Biochemist: The target is the bacterial nucleoid-associated protein KKB10_03120: MSMFNKLKEVKDMRDQAKQLQNQLSQESVMTSSEGGKINLVMDGNQTVVSLDINPELLTPDKKEELEKGLRNVFNEAVKKIQRVIAQKMQAGNFKMPNLG

The starting antibody Fv, numbered sequentially along each chain, is: VH: EVQLQESGPSLVKPSQTLSLTCSVTGDSVTLGALSWIRKFPGNKLEYMGYIYKGGITSYHPSLKSRISITRDTSKNQHYLQLSSVTTEDTATYYCANNYLSYWGEGTLVTVSA VL: DIVLTQSPATLSVTPGDSVSLSCRASQSVYLALHWYQQKSHESPRLLIKYVSILQSGIPSRFSGSGSGTDFTLSINSVETEDFGMYFCQQDEAQPYTFGGGTKLEIK

Modelled complex:
């Protein structure tokens, strides 16, 4: 196989990965913790696209509450977004990249 | 502790735009997401949508062509606009935080000729 | 859309009775199921978040259980202030939806 053909194959795989990333970025979930004082939005690429922390949690005496709340919103968002993606893939709602 | 208060007209004519304001007072919950929910006659609740920090919105699909949720952070106010209303939009409208632990008092909006 | 079906539609009881209210989801909402109370002329009040997490200020006679598609709100020894509407709500998938409600009324 020529070096030119190998370079074209790498470019095609990169283009297909970018197409999938664009589709996934259109899915999102929101999670909250600590009575609504911490809010997080995650997209289908598992990117945190927004994080909001109530400033009352930004003091030394709130450190443990903040840490617990952040773990909760992140872990729950990962679980939710994975479920959303799995459901949409099973229902055929994603346009799969052309591997040919 | 946070307090939410809806305001706006209680009577709107069909085909007009329903416009409501949610005023937020109290602690810094105003920096989080805000949701709009409505309760129809017959005790049916519908989650209409939200606006998140940075302007990210999500709308109920059946409302997406008619709804706009916006905010003015300098005034601690959030706004609901629902265009082309019909009598089926008659409901009590609530604003609430995203966790739905703090709700406004609600405002009844009647759509009638 | 995930449909939440609450039963019974109306539950008539005497104060002191213990009751269970059912919420069934048309598909799994995992633990993203929450419970609200609404009394006449009041706004909804959050009782329980994530199936079983009792909210601050809510009496311990309230509890929740279940997972997936089948959920229960229990009230141990109903008090007169407990009469009103009860709604379940899911936020696993958009659009977020509420159940049709159960009315708890005095017998």
């Amino acid at each position: 196989m020529s070096m030119f053909n190998k370079l074209k194959e790498v470019k095609d795989m990169r283009d297909q990965a970018k197409q999938l990333q664009n589709q996934l970025s259109q899915e999102s979930v929101m999670t909250s913790s600590e009575g609504g004082k911490i809010n997080l939005v995650m997209d289908g690429n598992q990117t945190v696209v927004s994080l909001d922390i109530n400033p009352e949690l930004l003091t030394p005496d709130k450190k443990e509450e903040l840490e617990k709340g952040l773990r909760n919103v992140f872990n729950e968002a990962v679980k939710k977004i994975q479920r959303v993606i799995a459901q949409k893939m099973q229902a055929g709602n994603f346009k799969m990249p052309n591997l040919g | 502790e946070v307090q939410l208060q809806e305001s706006g007209p209680s009577l709107v004519k069909p085909s007009q735009t329903l416009s409501l304001t949610c005023s937020v007072t109290g602690d810094s919950v105003t920096l989080g997401a805000l949701s709009w929910i409505r309760k129809f006659p017959g005790n049916k609740l519908e989650y209409m949508g939200y606006i998140y920090k940075g302007g990210i919105t999500s709308y109920h699909p059946s409302l997406k062509s008619r709804i706009s949720i916006t905010r003015d952070t300098s005034k601690n106010q959030h706004y609901l606009q629902l265009s082309s209303v019909t009598t089926e939009d008659t409901a009590t409208y609530y604003c609430a935080n995203n966790y739905l632990s703090y709700w406004g008092e609600g405002t009844l909006v009647t759509v009638s000729a | 859309d995930i449909v939440l079906t609450q039963s019974p539609a109306t539950l008539s009881v005497t104060p002191g009775d213990s009751v269970s209210l059912s919420c069934r989801a048309s598909q799994s909402v995992y633990l993203a199921l929450h419970w609200y109370q609404q009394k006449s002329h009041e706004s909804p009040r959050l009782l329980i978040k994530y199936v079983s997490i009792l909210q601050s200020g809510i009496p311990s006679r309230f509890s929740g259980s279940g997972s997936g598609t089948d959920f229960t709100l229990s009230i141990n020894s109903v008090e007169t202030e407990d009469f009103g509407m009860y709604f379940c709500q899911q936020d696993e998938a958009q659009p977020y939806t509420f159940g049709g409600g159960t009315k708890l009324e005095i017998k």

Structural biologist: All structures and changes in binding here are computed predictions, unconfirmed by measurement.

Biochemist: What happens with VH K53N and VL D91Y?

Structural biologist: This candidate ranks worse, and cannot be placed reliably on the target. In the template, VH Lys53 in CDR-H2 forms a salt bridge with target Asp52, and VL Asp91 in CDR-L3 forms one with target Lys80. Both replacements are uncharged, so lost charge pairing is a plausible cause.

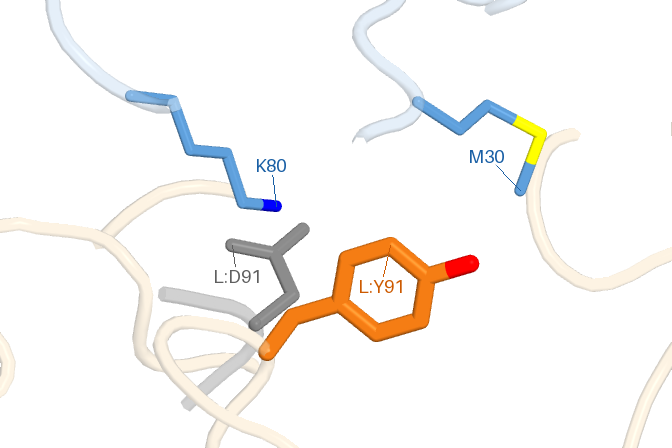
VL D91Y near target Met30 and Lys80, with the old side chain gray, the new one orange and target residues blue. Throughout, dashed lines are the polar contacts of just the one model drawn; the text goes by what most predictions agree on, which may be fewer bonds.

Biochemist: And VH L31S/Y52F?

Structural biologist: It is predicted to bind better and becomes the template. In CDR-H1, Leu31 lay against target Pro55, whereas Ser31 just grazes target Asp52. In CDR-H2, Phe52 gives up tyrosine's hydrogen bonds to the backbone of target Asn39 and Leu40 but still covers Met30, Val41 and Ser50. A nonpolar ring may suit that partly greasy strand surface, though the contacts, mostly losses, do not explain the gain.

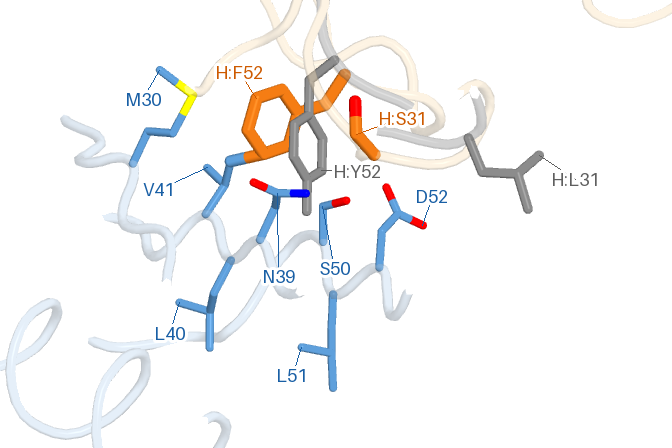
VH Y52F and L31S with target Met30, Asn39, Leu40, Val41, Ser50 and Asp52.

Biochemist: How about VH Y50L with VL E92D?

Structural biologist: That ranks far worse, with no dependable binding geometry. VH Tyr50 in CDR-H2 hydrogen-bonded to target Ser28, which a leucine side chain cannot do. VL Glu92 in CDR-L3 paired with target Arg83, and aspartate offers the same charge with less reach. Either mutation could be responsible.

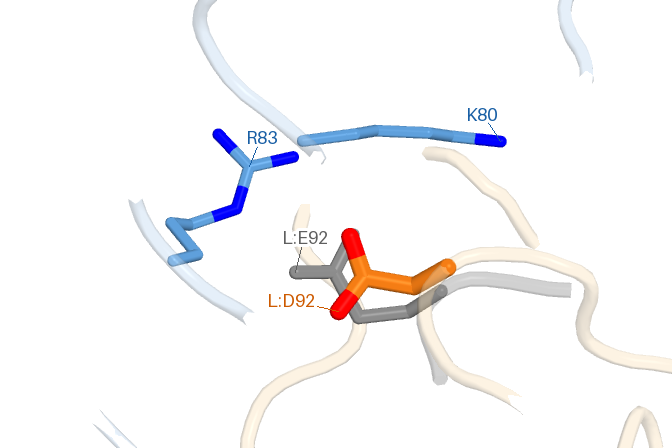
VL E92D, overlaid on the template's pose, beside target Lys80 and Arg83.

Biochemist: What does VH K53I/I56V/N98L do?

Structural biologist: It is predicted to be neutral, so the template stays. VH Ile53 touches target Asp52 without the salt bridge, and VH Val56 keeps isoleucine's contact with target Val49. In CDR-H3, Leu98 adds target Asn39 to the existing Met30 contact. Extra packing may offset the lost charge pair.

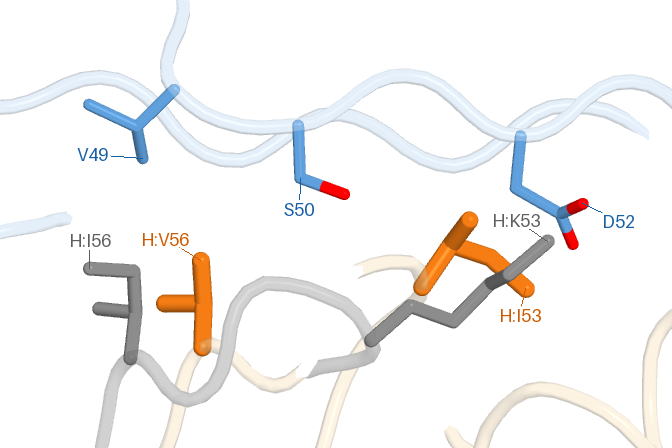
VH K53I and I56V with target Val49, Ser50 and Asp52.

Biochemist: Then VH S58N/Y99R with VL Y96W?

Structural biologist: The modelled interface deteriorates. VH Tyr99 in CDR-H3 rested on target Ser32, Gly35 and Gly36, while arginine only skims the glycines. VH Asn58, like serine, hardly reaches target Ser28. VL Trp96 makes fuller contact with target Met30 than tyrosine did, perhaps too little to compensate for the lost ring at VH 99.

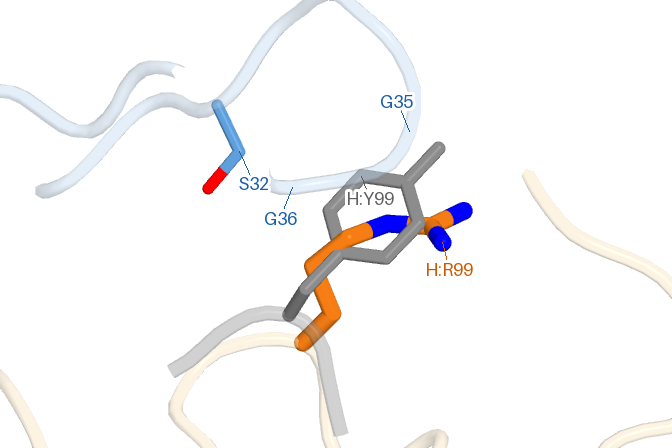
VH Y99R beside target Ser32, Gly35 and Gly36.

Biochemist: Where does VH D27L/S31R/F52Q land?

Structural biologist: About level with the template, in a shifted pose. VH Arg31 gains a salt bridge to target Asp52 and contact with Asn54. VH Gln52 keeps target Val41 and hydrogen-bonds to Ser50 but loses Met30, so polar gains may balance a nonpolar loss. Neither residue at VH 27 engages the target consistently.

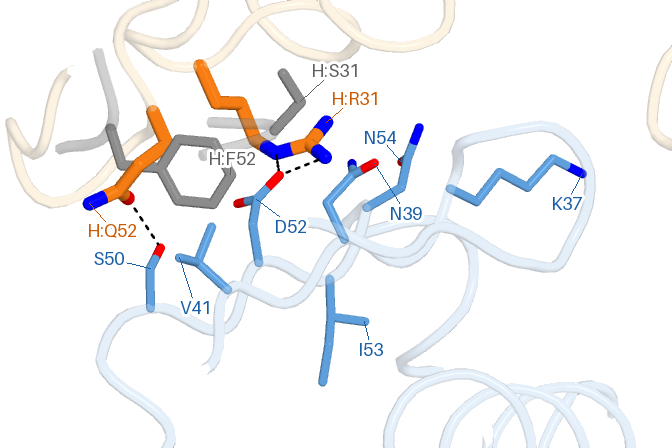
VH F52Q and S31R with target Val41, Ser50, Asp52 and Asn54.

Biochemist: What about VH T30F with VL E92D?

Structural biologist: The calculation shows no real change. VH Phe30 merely brushes target Asp52, where threonine had no lasting contact. VL Asp92 preserves the salt bridge to target Arg83. Since the shorter acid is tolerated here, VH Y50L becomes the likelier cause of the earlier steep drop.

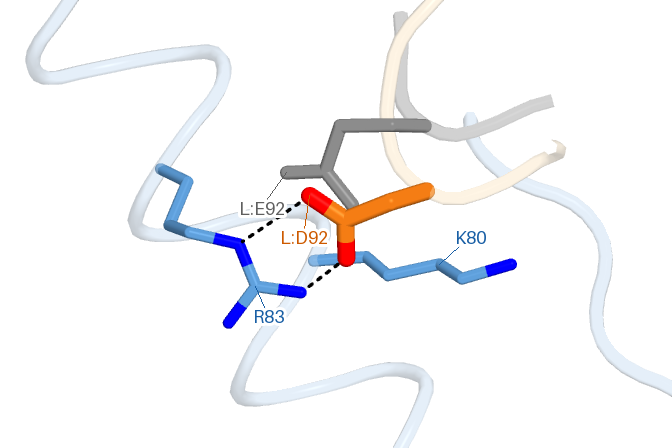
VL E92D beside target Lys80 and Arg83.

Biochemist: And VH A33V/S58K?

Structural biologist: This pair is favored by the calculation and carried forward. In CDR-H1, Ala33 had no stable contact, but valine reaches target Met30 and Asn39, plausibly filling a gap. VH Lys58 stays at the fringe of target Ser28. The pose also moves: VH Phe52 and Asn98 leave target Met30, VH Tyr99 trades Ser32 for it, and VH Lys53 hydrogen-bonds to the target's Leu51 backbone. The benefit cannot be assigned to valine alone.

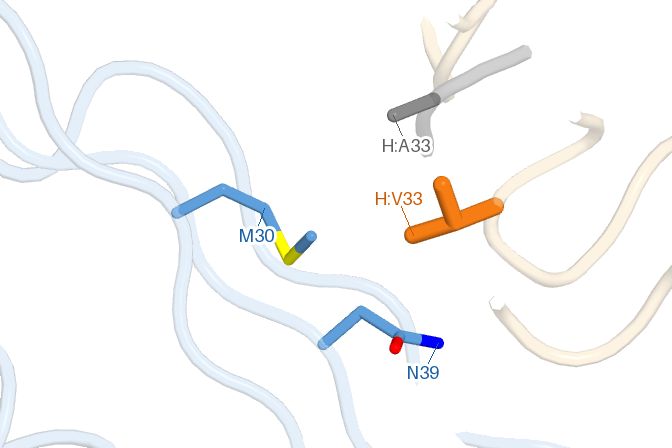
VH A33V with target Met30 and Asn39.

Biochemist: How does VH I56Y/Y99N fare?

Structural biologist: The modelled interface improves, giving a new template. In CDR-H2, Ile56 only skirted target Val49 and Ser50; tyrosine lies across both and Val41, as a broad ring can on exposed strands. VH Asn99 loses tyrosine's contact with target Met30, but VH Phe52 regains that methionine. The wider coverage seems to outweigh the losses, which include hydrogen bonds from VH Lys53 and VL Tyr50.

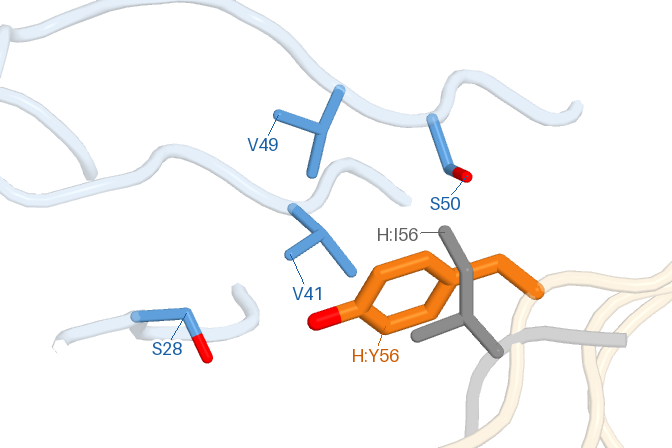
VH I56Y with target Ser28, Val41, Val49 and Ser50.

Biochemist: What of VH Y50I/Y56R with VL Y30W?

Structural biologist: It is predicted to bind far worse, and no trustworthy pose emerges. Three engaged tyrosines change together: VH Tyr50 lay against target Met30 and Val41, VH Tyr56 against Val41, Val49 and Ser50, and VL Tyr30 in CDR-L1 against Arg83. Losing two rings over a largely nonpolar patch, and adding a charge there, may be the trouble.

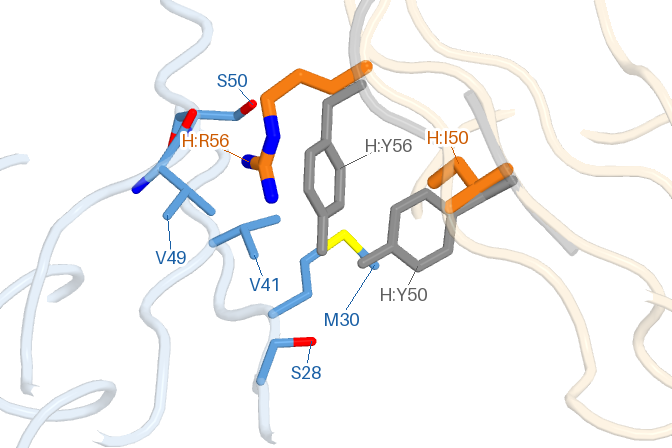
VH Y56R and Y50I, overlaid on the template's pose, with target Met30, Val41, Val49 and Ser50.

Biochemist: And VH K53R/N99H/S101K?

Structural biologist: This candidate ranks better and takes over as template. VH Lys53 had drifted to the margin of target Asp52, and arginine, with its broad charged tip, restores the salt bridge. Where VH Asn99 had no persistent partner, histidine nestles against target Met30 and Ser32 and hydrogen-bonds to Ser32 and Asn39. VH 101 makes no regular contact either way. Arginine and histidine both look useful, but neither is tested alone.

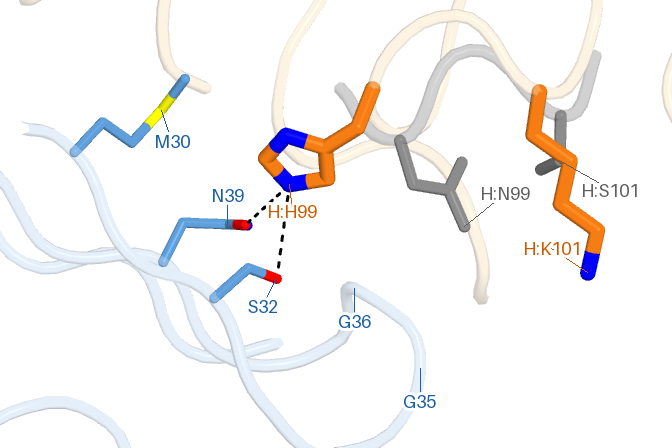
VH N99H and S101K with target Met30, Ser32, Gly35, Gly36 and Asn39.

Biochemist: What comes of VH Y50I/F52Y?

Structural biologist: It is strongly disfavored by the calculation, which finds no convincing placement. VH Tyr50 contacted target Met30, while VH Phe52 spanned Met30, Asn39, Leu40, Val41, Ser50 and Asp52. An added hydroxyl might crowd that site, but the starting design accommodated it. Suspicion falls more on VH 50, since every candidate replacing that tyrosine drops steeply.

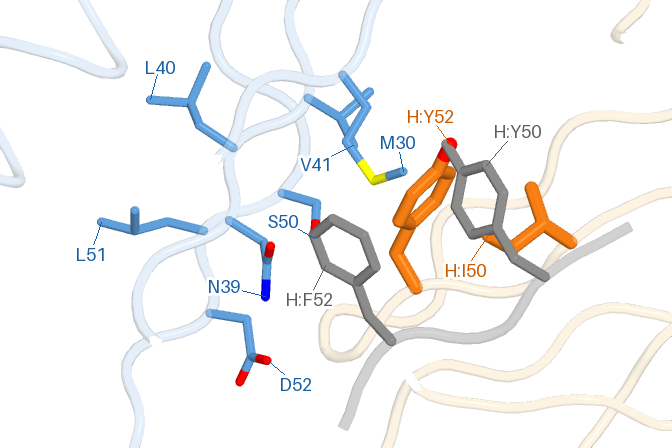
VH F52Y and Y50I with target Met30, Asn39, Leu40, Val41, Ser50 and Asp52.

Biochemist: How about VH V29I/G54N?

Structural biologist: It ranks about the same. In CDR-H1, Val29 made a backbone hydrogen bond to target Asn54, which isoleucine only brushes. In CDR-H2, Asn54 adds a hydrogen bond to target Ser50 that glycine lacked, so the two changes may cancel.

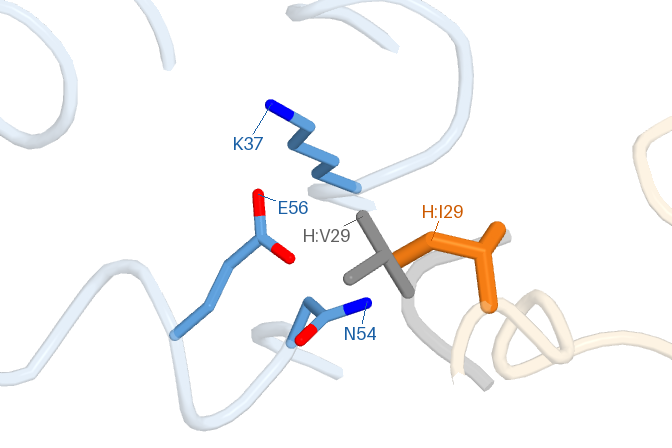
VH V29I near target Lys37, Asn54 and Glu56.

Biochemist: And VH H99N with VL Q55E/A93V?

Structural biologist: The predicted effect is neutral. VH Asn99 keeps the hydrogen bond to target Ser32 but loses histidine's packing and its bond to Asn39. VL 55 remains out of contact, and VL Val93 lightly touches target Gln87 as well as Val84. Histidine thus seems dispensable here, hinting that VH Arg53 mattered in the earlier gain.

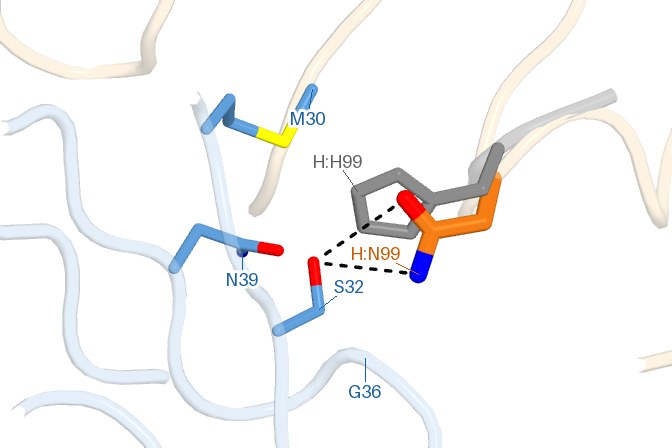
VH H99N with target Met30, Ser32, Gly36 and Asn39.

Biochemist: What happens with VH V29I and VL Q94I?

Structural biologist: The ranking is essentially unchanged. VH Ile29 loses the backbone bond to target Asn54, apparently at little cost. VL 94, in CDR-L3, only grazes target Ser28 as either glutamine or isoleucine.

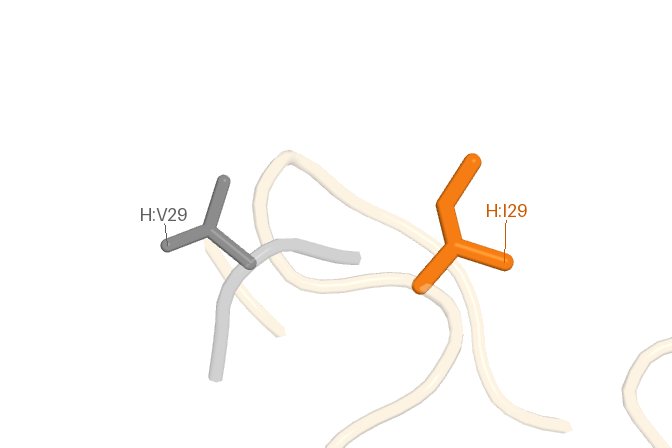
VH V29I, with the old binder overlaid on the new pose and no target residue near enough to draw.

Biochemist: And VH V29I with VL A93V?

Structural biologist: Predicted binding stays about level. Here VH Ile29 keeps the bond to target Asn54 and reaches Pro55, while VL Val93 skims target Val84 and Gln87. However, VH Asp27 approaches the like-charged target Glu56, and VL Glu92 loses packing against target Arg83, possibly offsetting those additions.

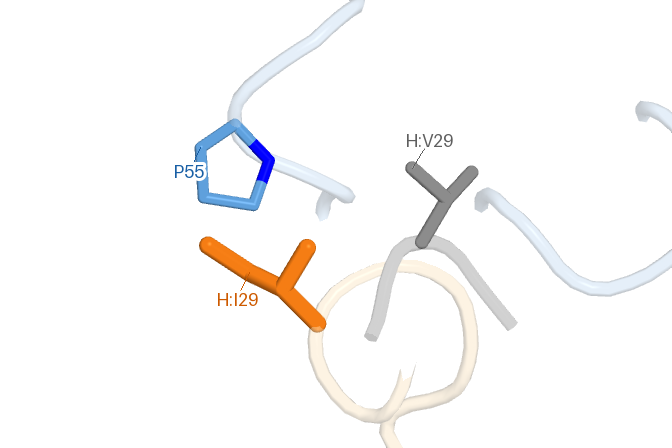
VH V29I beside target Pro55, with the old binder overlaid on the new pose.

Biochemist: What about VH K58L with VL Q55E?

Structural biologist: That is predicted to be deleterious. VH Lys58 lightly touched target Gln26 and Ser28; leucine retains only Ser28. VL Glu55 makes no contact and appeared in a neutral candidate, which points toward K58L. This edge may prefer lysine to a nonpolar residue, though such faint contacts explain little.

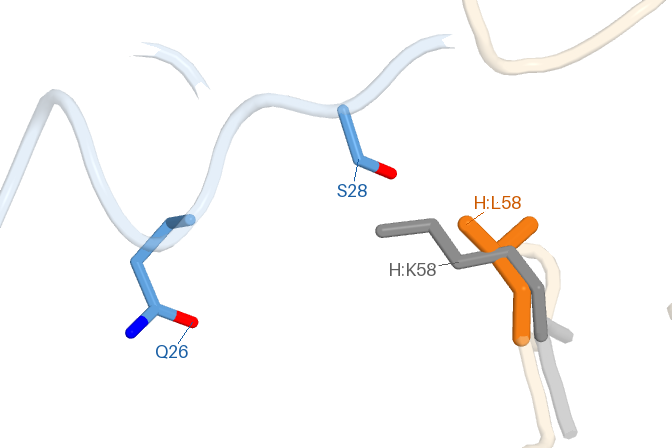
VH K58L with target Gln26 and Ser28.

Biochemist: Which design is best overall?

Structural biologist: The template carrying VH L31S/A33V/Y52F/K53R/I56Y/S58K/Y99H/S101K, with VL unchanged. It ranks far better than the start and has a confidently predicted interface.

Its sequence is: VH: EVQLQESGPSLVKPSQTLSLTCSVTGDSVTSGVLSWIRKFPGNKLEYMGYIFRGGYTKYHPSLKSRISITRDTSKNQHYLQLSSVTTEDTATYYCANNHLKYWGEGTLVTVSA VL: DIVLTQSPATLSVTPGDSVSLSCRASQSVYLALHWYQQKSHESPRLLIKYVSILQSGIPSRFSGSGSGTDFTLSINSVETEDFGMYFCQQDEAQPYTFGGGTKLEIK

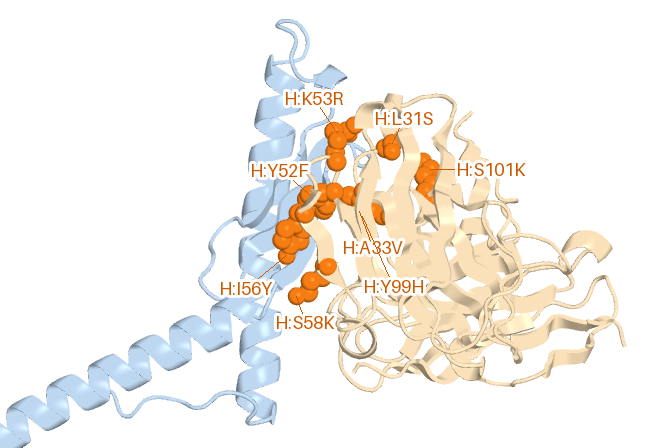
The final complex, with the target pale blue, the binder pale orange and side chains that differ from the start as orange spheres.

Biochemist: So what does this target want from a binder?

Structural biologist: The predictions favor aromatic and nonpolar cover over the target's strands at Met30, Val41, Val49 and Ser50, supplied by VH Tyr50, Phe52 and Tyr56, with the compact VH Val33 alongside. Around that core they favor complementary charge: VH Arg53 facing target Asp52, and acids at VL 91 and 92 near the helical Lys80 and Arg83, against which VL Tyr30 also rests. At VH 99, histidine or asparagine can hydrogen-bond to target Ser32, and lysine appears worth keeping at VH 58.

They disfavor candidates that put an aliphatic residue at VH 50, remove the charges at VH 53 and VL 91 together, or place arginine at VH 56 or 99. Enlarging marginal residues such as VH 29 and VL 93 brings no predicted gain. Because the mutations come in groups, each single-position preference remains an inference.